Researcher: The target is a bacterial DUF7689 domain-containing protein, possibly just one domain of it, and the binder is a nanobody.

Target sequence: MESLVEVFGGLDYEPCGNNGLESGFEKIALYERDGRFEHAALQTSTGRWRSKMGEGPVIEHPSPESLADGMYGNPTILMRRRRG

Starting nanobody: EVQLVESGGGLVQPGGSLRLSCAASGRISNILVMGWYRQAPGKGRELVAGIAATTSATGYADSVKGRFTISRDNAKNTLYLQMNSLRPEDTAVYYCAFFRSNTDDPDPYIAVYWGQGTLVTVSS

Modelled complex:
């Protein structure tokens, strides 16, 4: 997980503790199971979260925690960067 | 829509080198992050190396630093992993993965795509 956080840091993402909308920022959630990356989701302009695994369907949910403890693991890392 | 095909795996002696390739086809716009993962028999999948698509910032697992180098073609369609000073513990199926941020669509999301894997065996 640290290596992946470092790579996203190269795109100006920084860790954050808030999954709510913040003006001027875009956010992602990184999911892990047993310390291994499993899934990622993007916060939309309405504050909902969207993701897709390969050719599977796009899913939308109200918070990163909505998918917690499922097949995608847990949203242990939130990151944000300046929009645009 | 996005297809990833790894190649370059094989059998090599300890201390040897291999170069893995990942060819991407289909709708490959808006790539955010690309990476190589590996899975040894009976173990979980671990990140080996990653690269940010627009800045080329990299990250490596501690176990491969100084031995492996991630790179890509300027065309952004092919990802490489140069593996030097190979050890038996590097034996695994190696997968490439692309993170796509689909901001060009009216319904944006992050998509994660995986290749089929290529086997690397390091054995004397």
């Amino acid at each position: 997980m640290e290596s992946l956080v470092e790579v996203f840091g190269g795109l100006d993402y920084e860790p954050c503790g808030n999954n709510g909308l913040e003006s001027g920022f875009e956010k992602i959630a990184l999911y892990e199971r047993d310390g291994r990356f499993e899934h990622a989701a993007l916060q939309t302009s309405t504050g909902r979260w969207r993701s897709k695994m390969g050719e599977g369907p796009v899913i939308e949910h109200p918070s990163p925690e909505s998918l917690a403890d499922g097949m995608y693991g847990n949203p242990t890392i939130l990151m944000r960067r300046r929009r645009g | 829509e996005v297809q990833l095909v790894e190649s370059g795996g094989g059998l090599v002696q300890p201390g040897g080198s291999l170069r893995l390739s990942c060819a991407a086809s289909g709708r490959i716009s808006n790539i955010l992050v690309m990476g190589w993962y590996r899975q040894a028999p009976g173990k979980g999948r671990e990140l080996v190396a990653g690269i940010a698509a627009t800045t080329s910032a990299t990250g490596y697992a501690d176990s491969v630093k100084g031995r492996f180098t991630i790179s890509r073609d300027n065309a952004k369609n092919t990802l490489y992993l140069q593996m030097n000073s190979l050890r038996p513990e590097d034996t695994a199926v190696y997968y490439c993965a692309f993170f796509r941020s689909n901001t060009d669509d009216p319904d944006p999301y992050i998509a994660v795509y995986w290749g089929q894997g290529t086997l690397v065996t390091v054995s004397s």

What does the site look like?

Modeller: Every structure and binding change here is a computational prediction, not an observation. The nanobody's CDR1 and CDR2 loops meet a helical patch around target Val7, Phe8, Gly10 and Leu11. CDR3 lies across strands carrying hydrophobic target residues, including Phe37 and Leu42, and the positively charged Arg50 and Lys52. Each candidate is made from the best design so far, the parent, and compared with it.

Researcher: Binder Gly50 grazes target Val7, while binder Ile110 packs against target Ile28, Ala40 and Leu42 and pairs its backbone with Lys52. Do G50L and I110D push affinity up or down?

Modeller: Down sharply, in the prediction, so the parent stays. No reliable pose emerges. Burying a charge among hydrophobic residues is probably costly, though the leucine could also crowd the helix.

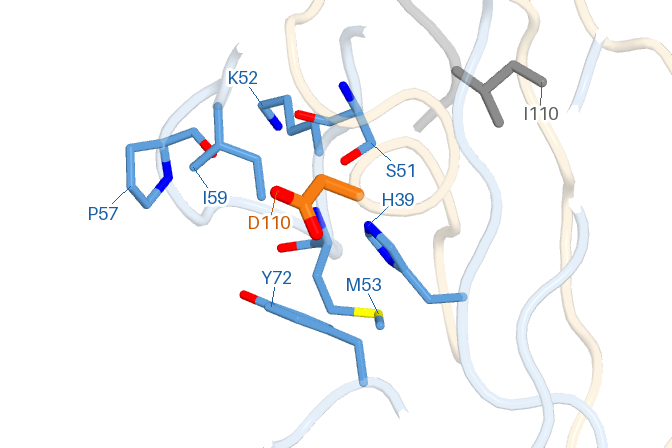
I110D overlaid on the parent's pose, with the old side chain gray, the new one orange, and target residues including His39, Lys52 and Met53 blue. These views use one predicted model apiece and draw its polar contacts as dashes; the text follows the consensus of the predictions, so the two can differ.

Researcher: Binder Ile28 has no lasting target contact, and Ala111 rests on target Lys52. True or false: I28T with A111N would outperform the parent.

Modeller: True, it is predicted to bind better, and both mutations carry forward. Thr28 makes no lasting contact either, and Asn111 still rests on target Lys52, so the contacts don't explain the gain.

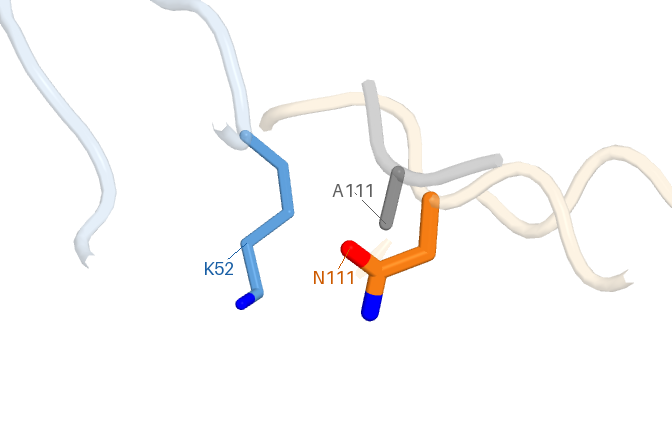
A111N beside target Lys52.

Researcher: Binder Gly50 brushes target Val7, and binder Asp105 forms a salt bridge with target Arg50. Can I order G50T with D105Q without worrying about losing binding?

Modeller: No, predicted binding drops steeply, and the nanobody cannot be placed with confidence. Glutamine gives up the charge pairing, and branched threonine may not fit where glycine does. Either could be responsible.

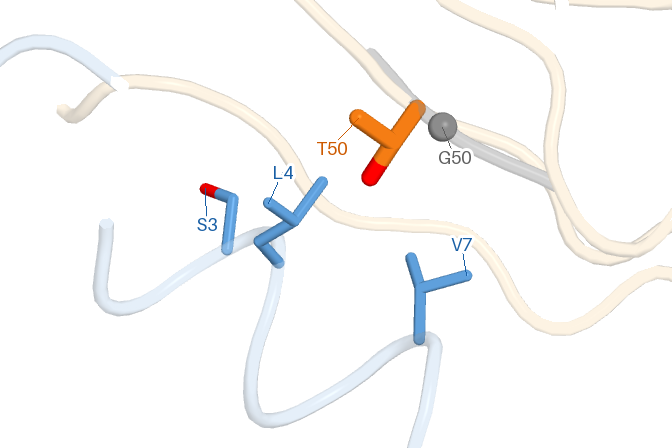
G50T near target Ser3, Leu4 and Val7.

Researcher: Besides that Asp105 salt bridge, binder Asp107 touches target Thr44 and hydrogen-bonds to Ser45 and Arg50. Are D105W and D107Q expected to increase affinity?

Modeller: No, a decrease is expected. Trp105 finds no steady partner, and Gln107 merely packs against target Arg50. Losing negative charge and hydrogen bonds around that arginine is the likely cost.

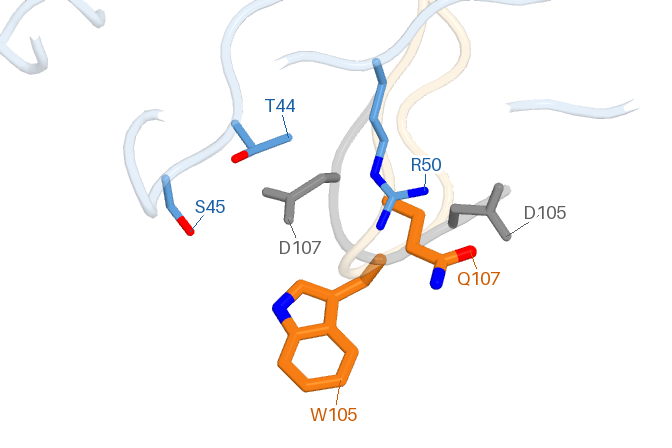
D105W and D107Q with target Thr44, Ser45 and Arg50.

Researcher: Binder Asn102, in CDR3, has no stable contact with the target. Assess whether N102D is likely to gain or lose affinity.

Modeller: It is predicted to gain, and becomes the parent. Asp102 has no stable contact either. Extra negative charge might suit the site's basic residues from a distance, but no direct interaction accounts for the result.

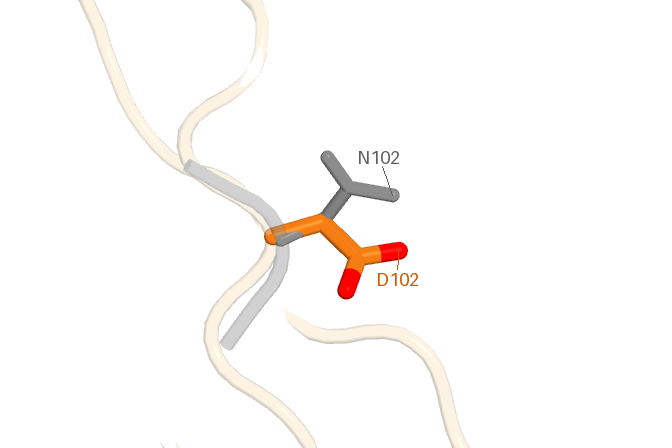
N102D, with no target residue close enough to draw.

Researcher: Binder Phe99 sits against target Phe8 and Phe37, and binder Asn111 against target Lys52. In your opinion, do F99Y and N111Y move affinity up or down?

Modeller: Far down, as modelled. Both keep their partners, with Tyr99 adding target Leu4 and Tyr111 adding target Gly54. A hydroxyl may be unwelcome in the hydrophobic patch around position 99, though the two mutations aren't separated here.

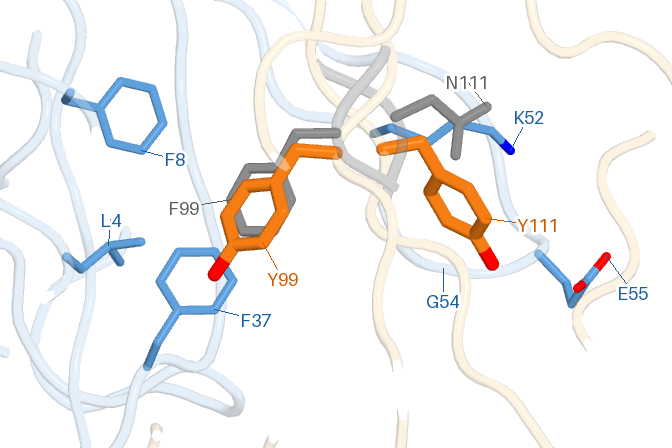
F99Y and N111Y among target Leu4, Phe8, Phe37, Lys52 and Gly54.

Researcher: In CDR2, Gly50 skims target Val7 and Ala52 packs against target Leu11. True or false: G50D with A52F would beat the parent.

Modeller: False, it is predicted to fall far short, with no dependable pose. A charge and a bulky ring replace very small residues facing the helix, and either plausibly prevents a close approach.

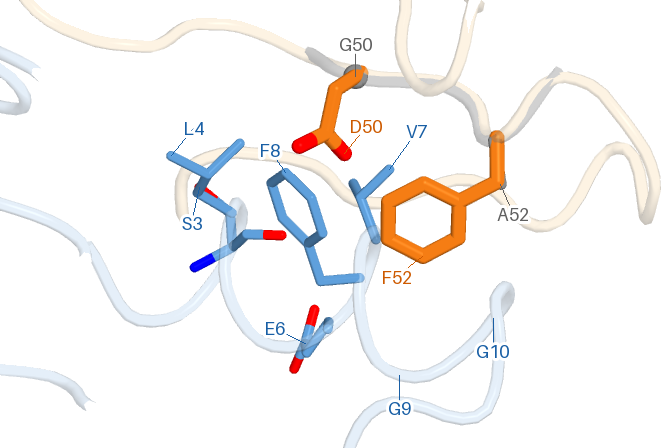
G50D and A52F overlaid on the parent's pose, near target Ser3, Val7, Phe8 and Gly10.

Researcher: Binder Thr55 hydrogen-bonds to the backbone of target Gly10, and binder Phe99 meets target Phe8 and Phe37. Can I order T55L with F99Y without risking binding?

Modeller: No, binding is predicted to drop. Leu55 loses contact, although binder Thr54 and Ser56 take over bonding to target Gly10, and binder Ala52 settles against it. Tyr99 keeps its aromatic partners. Its hydroxyl is again a suspect, without being isolated.

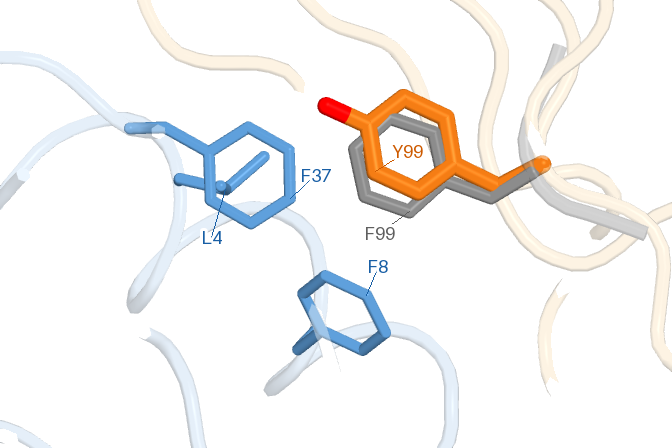
F99Y with target Leu4, Phe8 and Phe37.

Researcher: Binder Leu32, in CDR1, only just reaches target Leu11 and Arg81, and binder Thr55 has that bond to target Gly10. Should L32M with T55G increase affinity?

Modeller: Yes, an increase is expected, and this becomes the parent. Met32 packs against target Leu11 and Tyr13. Gly55 loses contact, while binder Ala52, Thr54 and Ser56 engage target Gly10 as in the previous candidate. Methionine's flexible reach may help, as may glycine's freedom to let the loop settle.

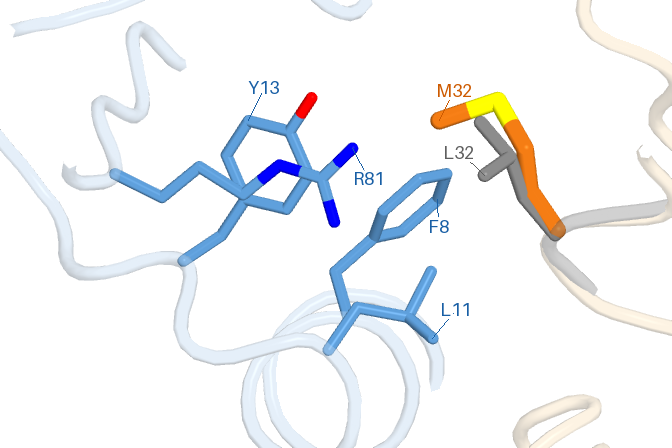
L32M beside target Phe8, Leu11, Tyr13 and Arg81.

Researcher: Binder Gly59 lightly touches target Ser3, Glu6 and Val7. Binder Asp107 contacts target Thr44 and Arg50 and hydrogen-bonds to Ser45. Assess G59V with D107N: gain or loss?

Modeller: A large predicted loss. Val59 presses on those same helix residues, and Asn107 keeps its other contacts but loses the bond to target Ser45. Crowding at the helix, or losing that bond and the charge near target Arg50, could explain it.

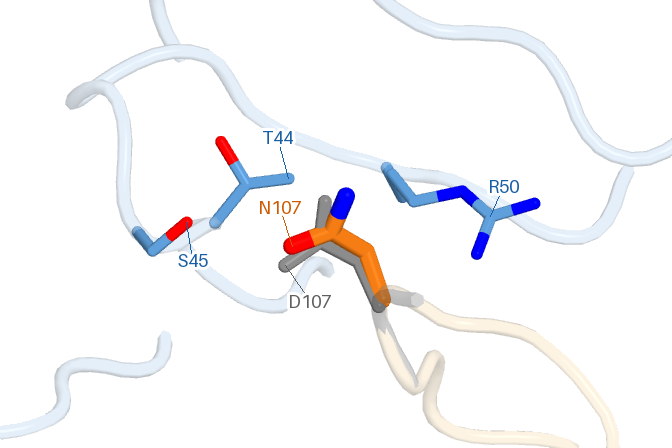
D107N with target Thr44, Ser45 and Arg50.

Researcher: Binder Tyr109 lies on target Lys52 and Val58, and binder Ile110 on target Ile28, Ala40 and Leu42. Which way do you think Y109I and I110V push affinity?

Modeller: Down, by a wide computed margin. Ile109 trades target Lys52 for Arg50, and the shorter Val110 no longer reaches target Ile28. Both replacements are hydrophobic, which suggests that shape and length matter here too.

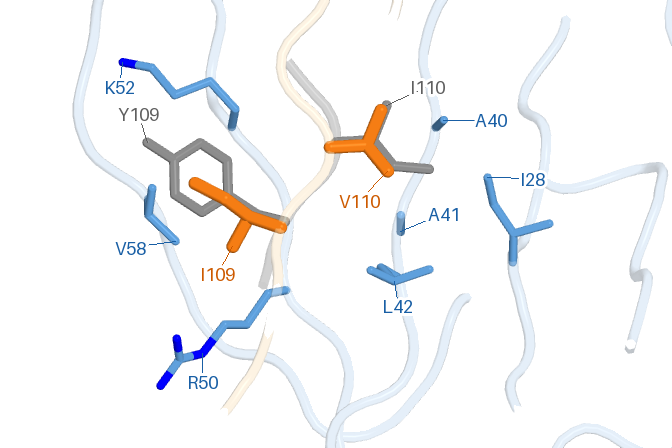
Y109I and I110V among target Ile28, Ala40, Leu42, Arg50, Lys52 and Val58.

Researcher: Binder Ala52 nestles against target Gly10 and Leu11. True or false: A52L alone would outperform the parent.

Modeller: False, predicted binding is far weaker, with no convincing pose. This time a single mutation is responsible. Target Gly10 has no side chain, so the alanine probably sits close to the helix backbone, leaving no room for leucine.

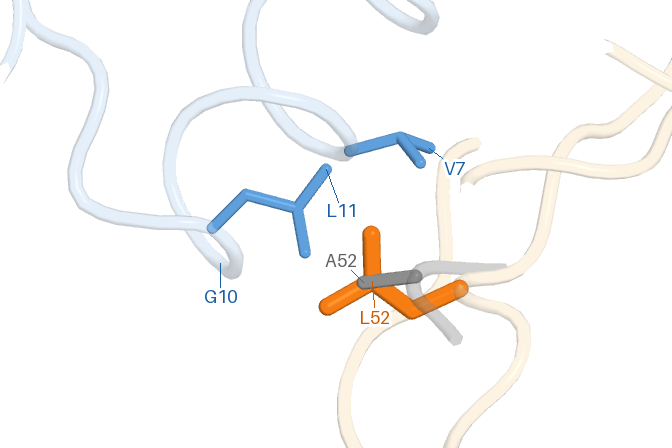
A52L near target Val7, Gly10 and Leu11.

Researcher: Binder Tyr109 and Asn111 both rest on target Lys52, and the tyrosine also on target Val58. Can I order Y109M with N111G without losing binding?

Modeller: No, expect a large drop. Met109 keeps the same partners, but Gly111 hardly reaches the lysine. Binder Ala52 and Thr54 let go of target Gly10, while binder Tyr37 gains target Phe37 and binder Phe99 gains target Leu4. Losing the ring or loosening the loop may shift how the nanobody sits.

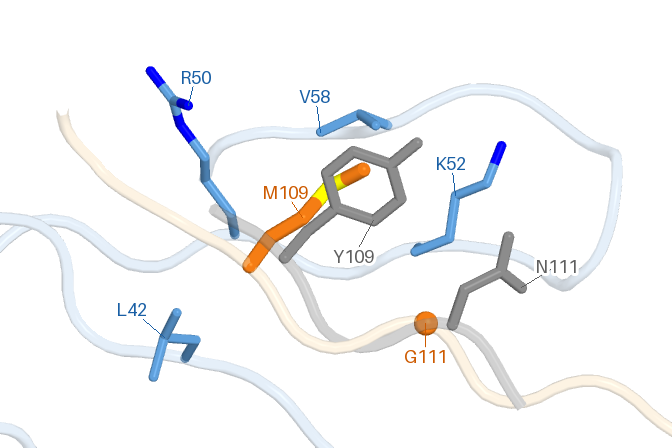
Y109M and N111G with target Leu42, Arg50, Lys52 and Val58.

Researcher: Binder Ala52 faces target Gly10 and Leu11, and binder Asp107 engages target Thr44, Ser45 and Arg50. Is A52W with D107S expected to raise affinity?

Modeller: No, a large decrease is expected, and the pose is uncertain. Since leucine alone is poorly tolerated at binder position 52, tryptophan's bulk is the likeliest cause, though removing the aspartate may contribute.

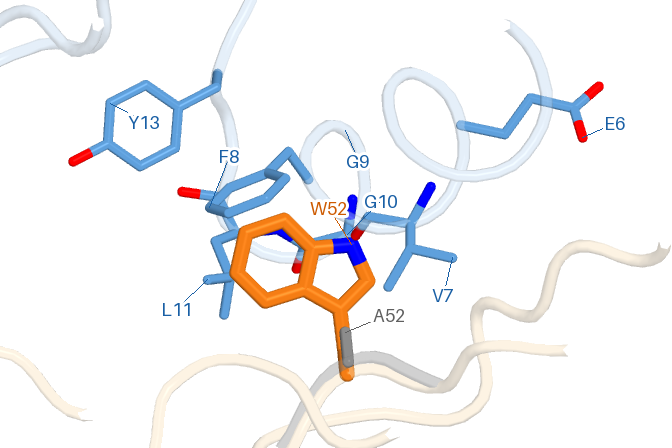
A52W overlaid on the parent's pose, near target Val7, Gly10, Leu11 and Tyr13.

Researcher: Binder Gly59 grazes target Ser3, Glu6 and Val7, and binder Phe99 contacts target Phe8 and Phe37. Assess whether G59S with F99Y gains or loses affinity.

Modeller: It loses heavily in the prediction. Ser59 gains hydrogen bonds to target Ser3 and Glu6, but Tyr99 swaps target Phe8 for Leu4, and binder Thr54 loses its bond to target Gly10. The new bonds may not repay the disturbed fit, and either mutation could be the cause.

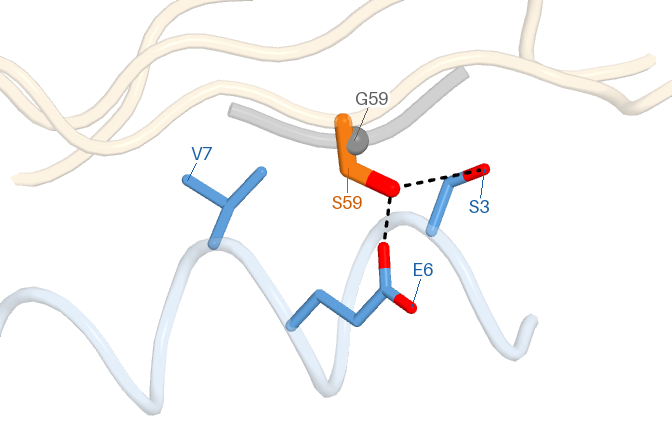
G59S beside target Ser3, Glu6 and Val7.

Researcher: Neither Arg100 nor Ser101, in CDR3, holds a steady target contact. I'd welcome your view on R100K with S101L: up or down?

Modeller: Up, by prediction, so both join the parent. Lys100 still has no steady contact, Leu101 brushes target Leu42, and binder Asp104 gains a salt bridge to target Arg50. The benefit may be indirect, through the loop's shape.

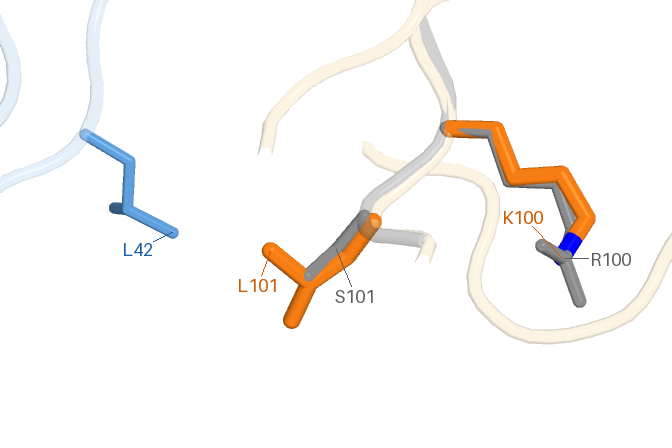
R100K and S101L with target Leu42.

Researcher: Binder Met32 packs against target Leu11 and Tyr13. Binder Asp107 now rests on target Arg50, bonding to it through the backbone, but lies near the like-charged target Glu60. True or false: M32L with D107G would outperform the parent.

Modeller: False, it is predicted to underperform. Leu32 trades target Tyr13 for Phe8, and binder Val33 loses target Leu11. Gly107 scarcely touches target Arg50, which loses its salt bridge to binder Asp104 but gains a bond to the backbone of binder Pro108. These losses probably outweigh any relief from repulsion.

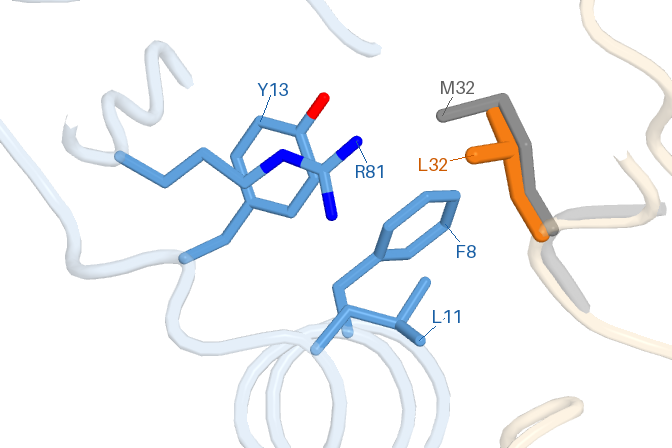
M32L beside target Phe8, Leu11, Tyr13 and Arg81.

Researcher: Binder Phe99 still sits against target Phe8 and Phe37. Can I order F99W without worrying about binding?

Modeller: No, modelled binding drops. Trp99 keeps both and adds target Leu4, Leu30 and Ala40, yet binder Val33 loses target Leu11. The larger ring may disturb neighbouring packing even as it touches more of the target.

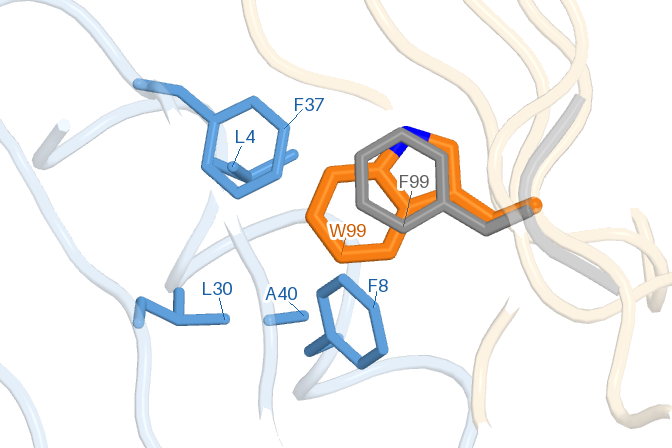
F99W among target Leu4, Phe8, Leu30, Phe37 and Ala40.

Researcher: Which design comes out best overall?

Modeller: The one carrying I28T, L32M, T55G, R100K, S101L, N102D and A111N. It is predicted to bind far better than the start, with a confidently modelled interface.

Final nanobody: EVQLVESGGGLVQPGGSLRLSCAASGRTSNIMVMGWYRQAPGKGRELVAGIAATGSATGYADSVKGRFTISRDNAKNTLYLQMNSLRPEDTAVYYCAFFKLDTDDPDPYINVYWGQGTLVTVSS

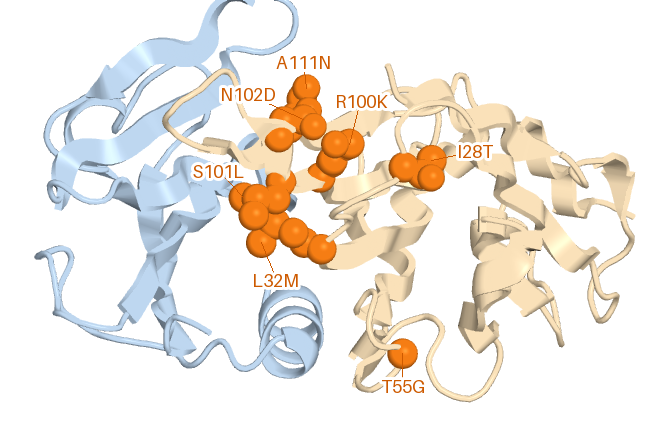
The final complex, with the target pale blue, the binder pale orange and side chains that differ from the start as orange spheres.

Researcher: So what does this target want from a binder?

Modeller: At the helix, the predictions favor a close fit: binder Met32 and Val33 on the hydrophobic surface around target Leu11, a small Ala52 in the binder's CDR2, and its neighbours Thr54 and Ser56 bonding to the backbone of target Gly10. Binder position 99 suits phenylalanine, against target Phe8 and Phe37.

On the strands, they favor binder Ile110 reaching target Ile28, Ala40 and Leu42, binder Tyr109 and Asn111 along target Lys52, and acidic CDR3 residues near target Arg50.

They argue most directly against bulk at binder position 52 and tryptophan at 99. On the weaker evidence of paired mutations, they also discourage tyrosine at 99, replacing binder Gly50 or Gly59, removing binder Asp105 or Asp107, and trimming the side chains at positions 109 to 111.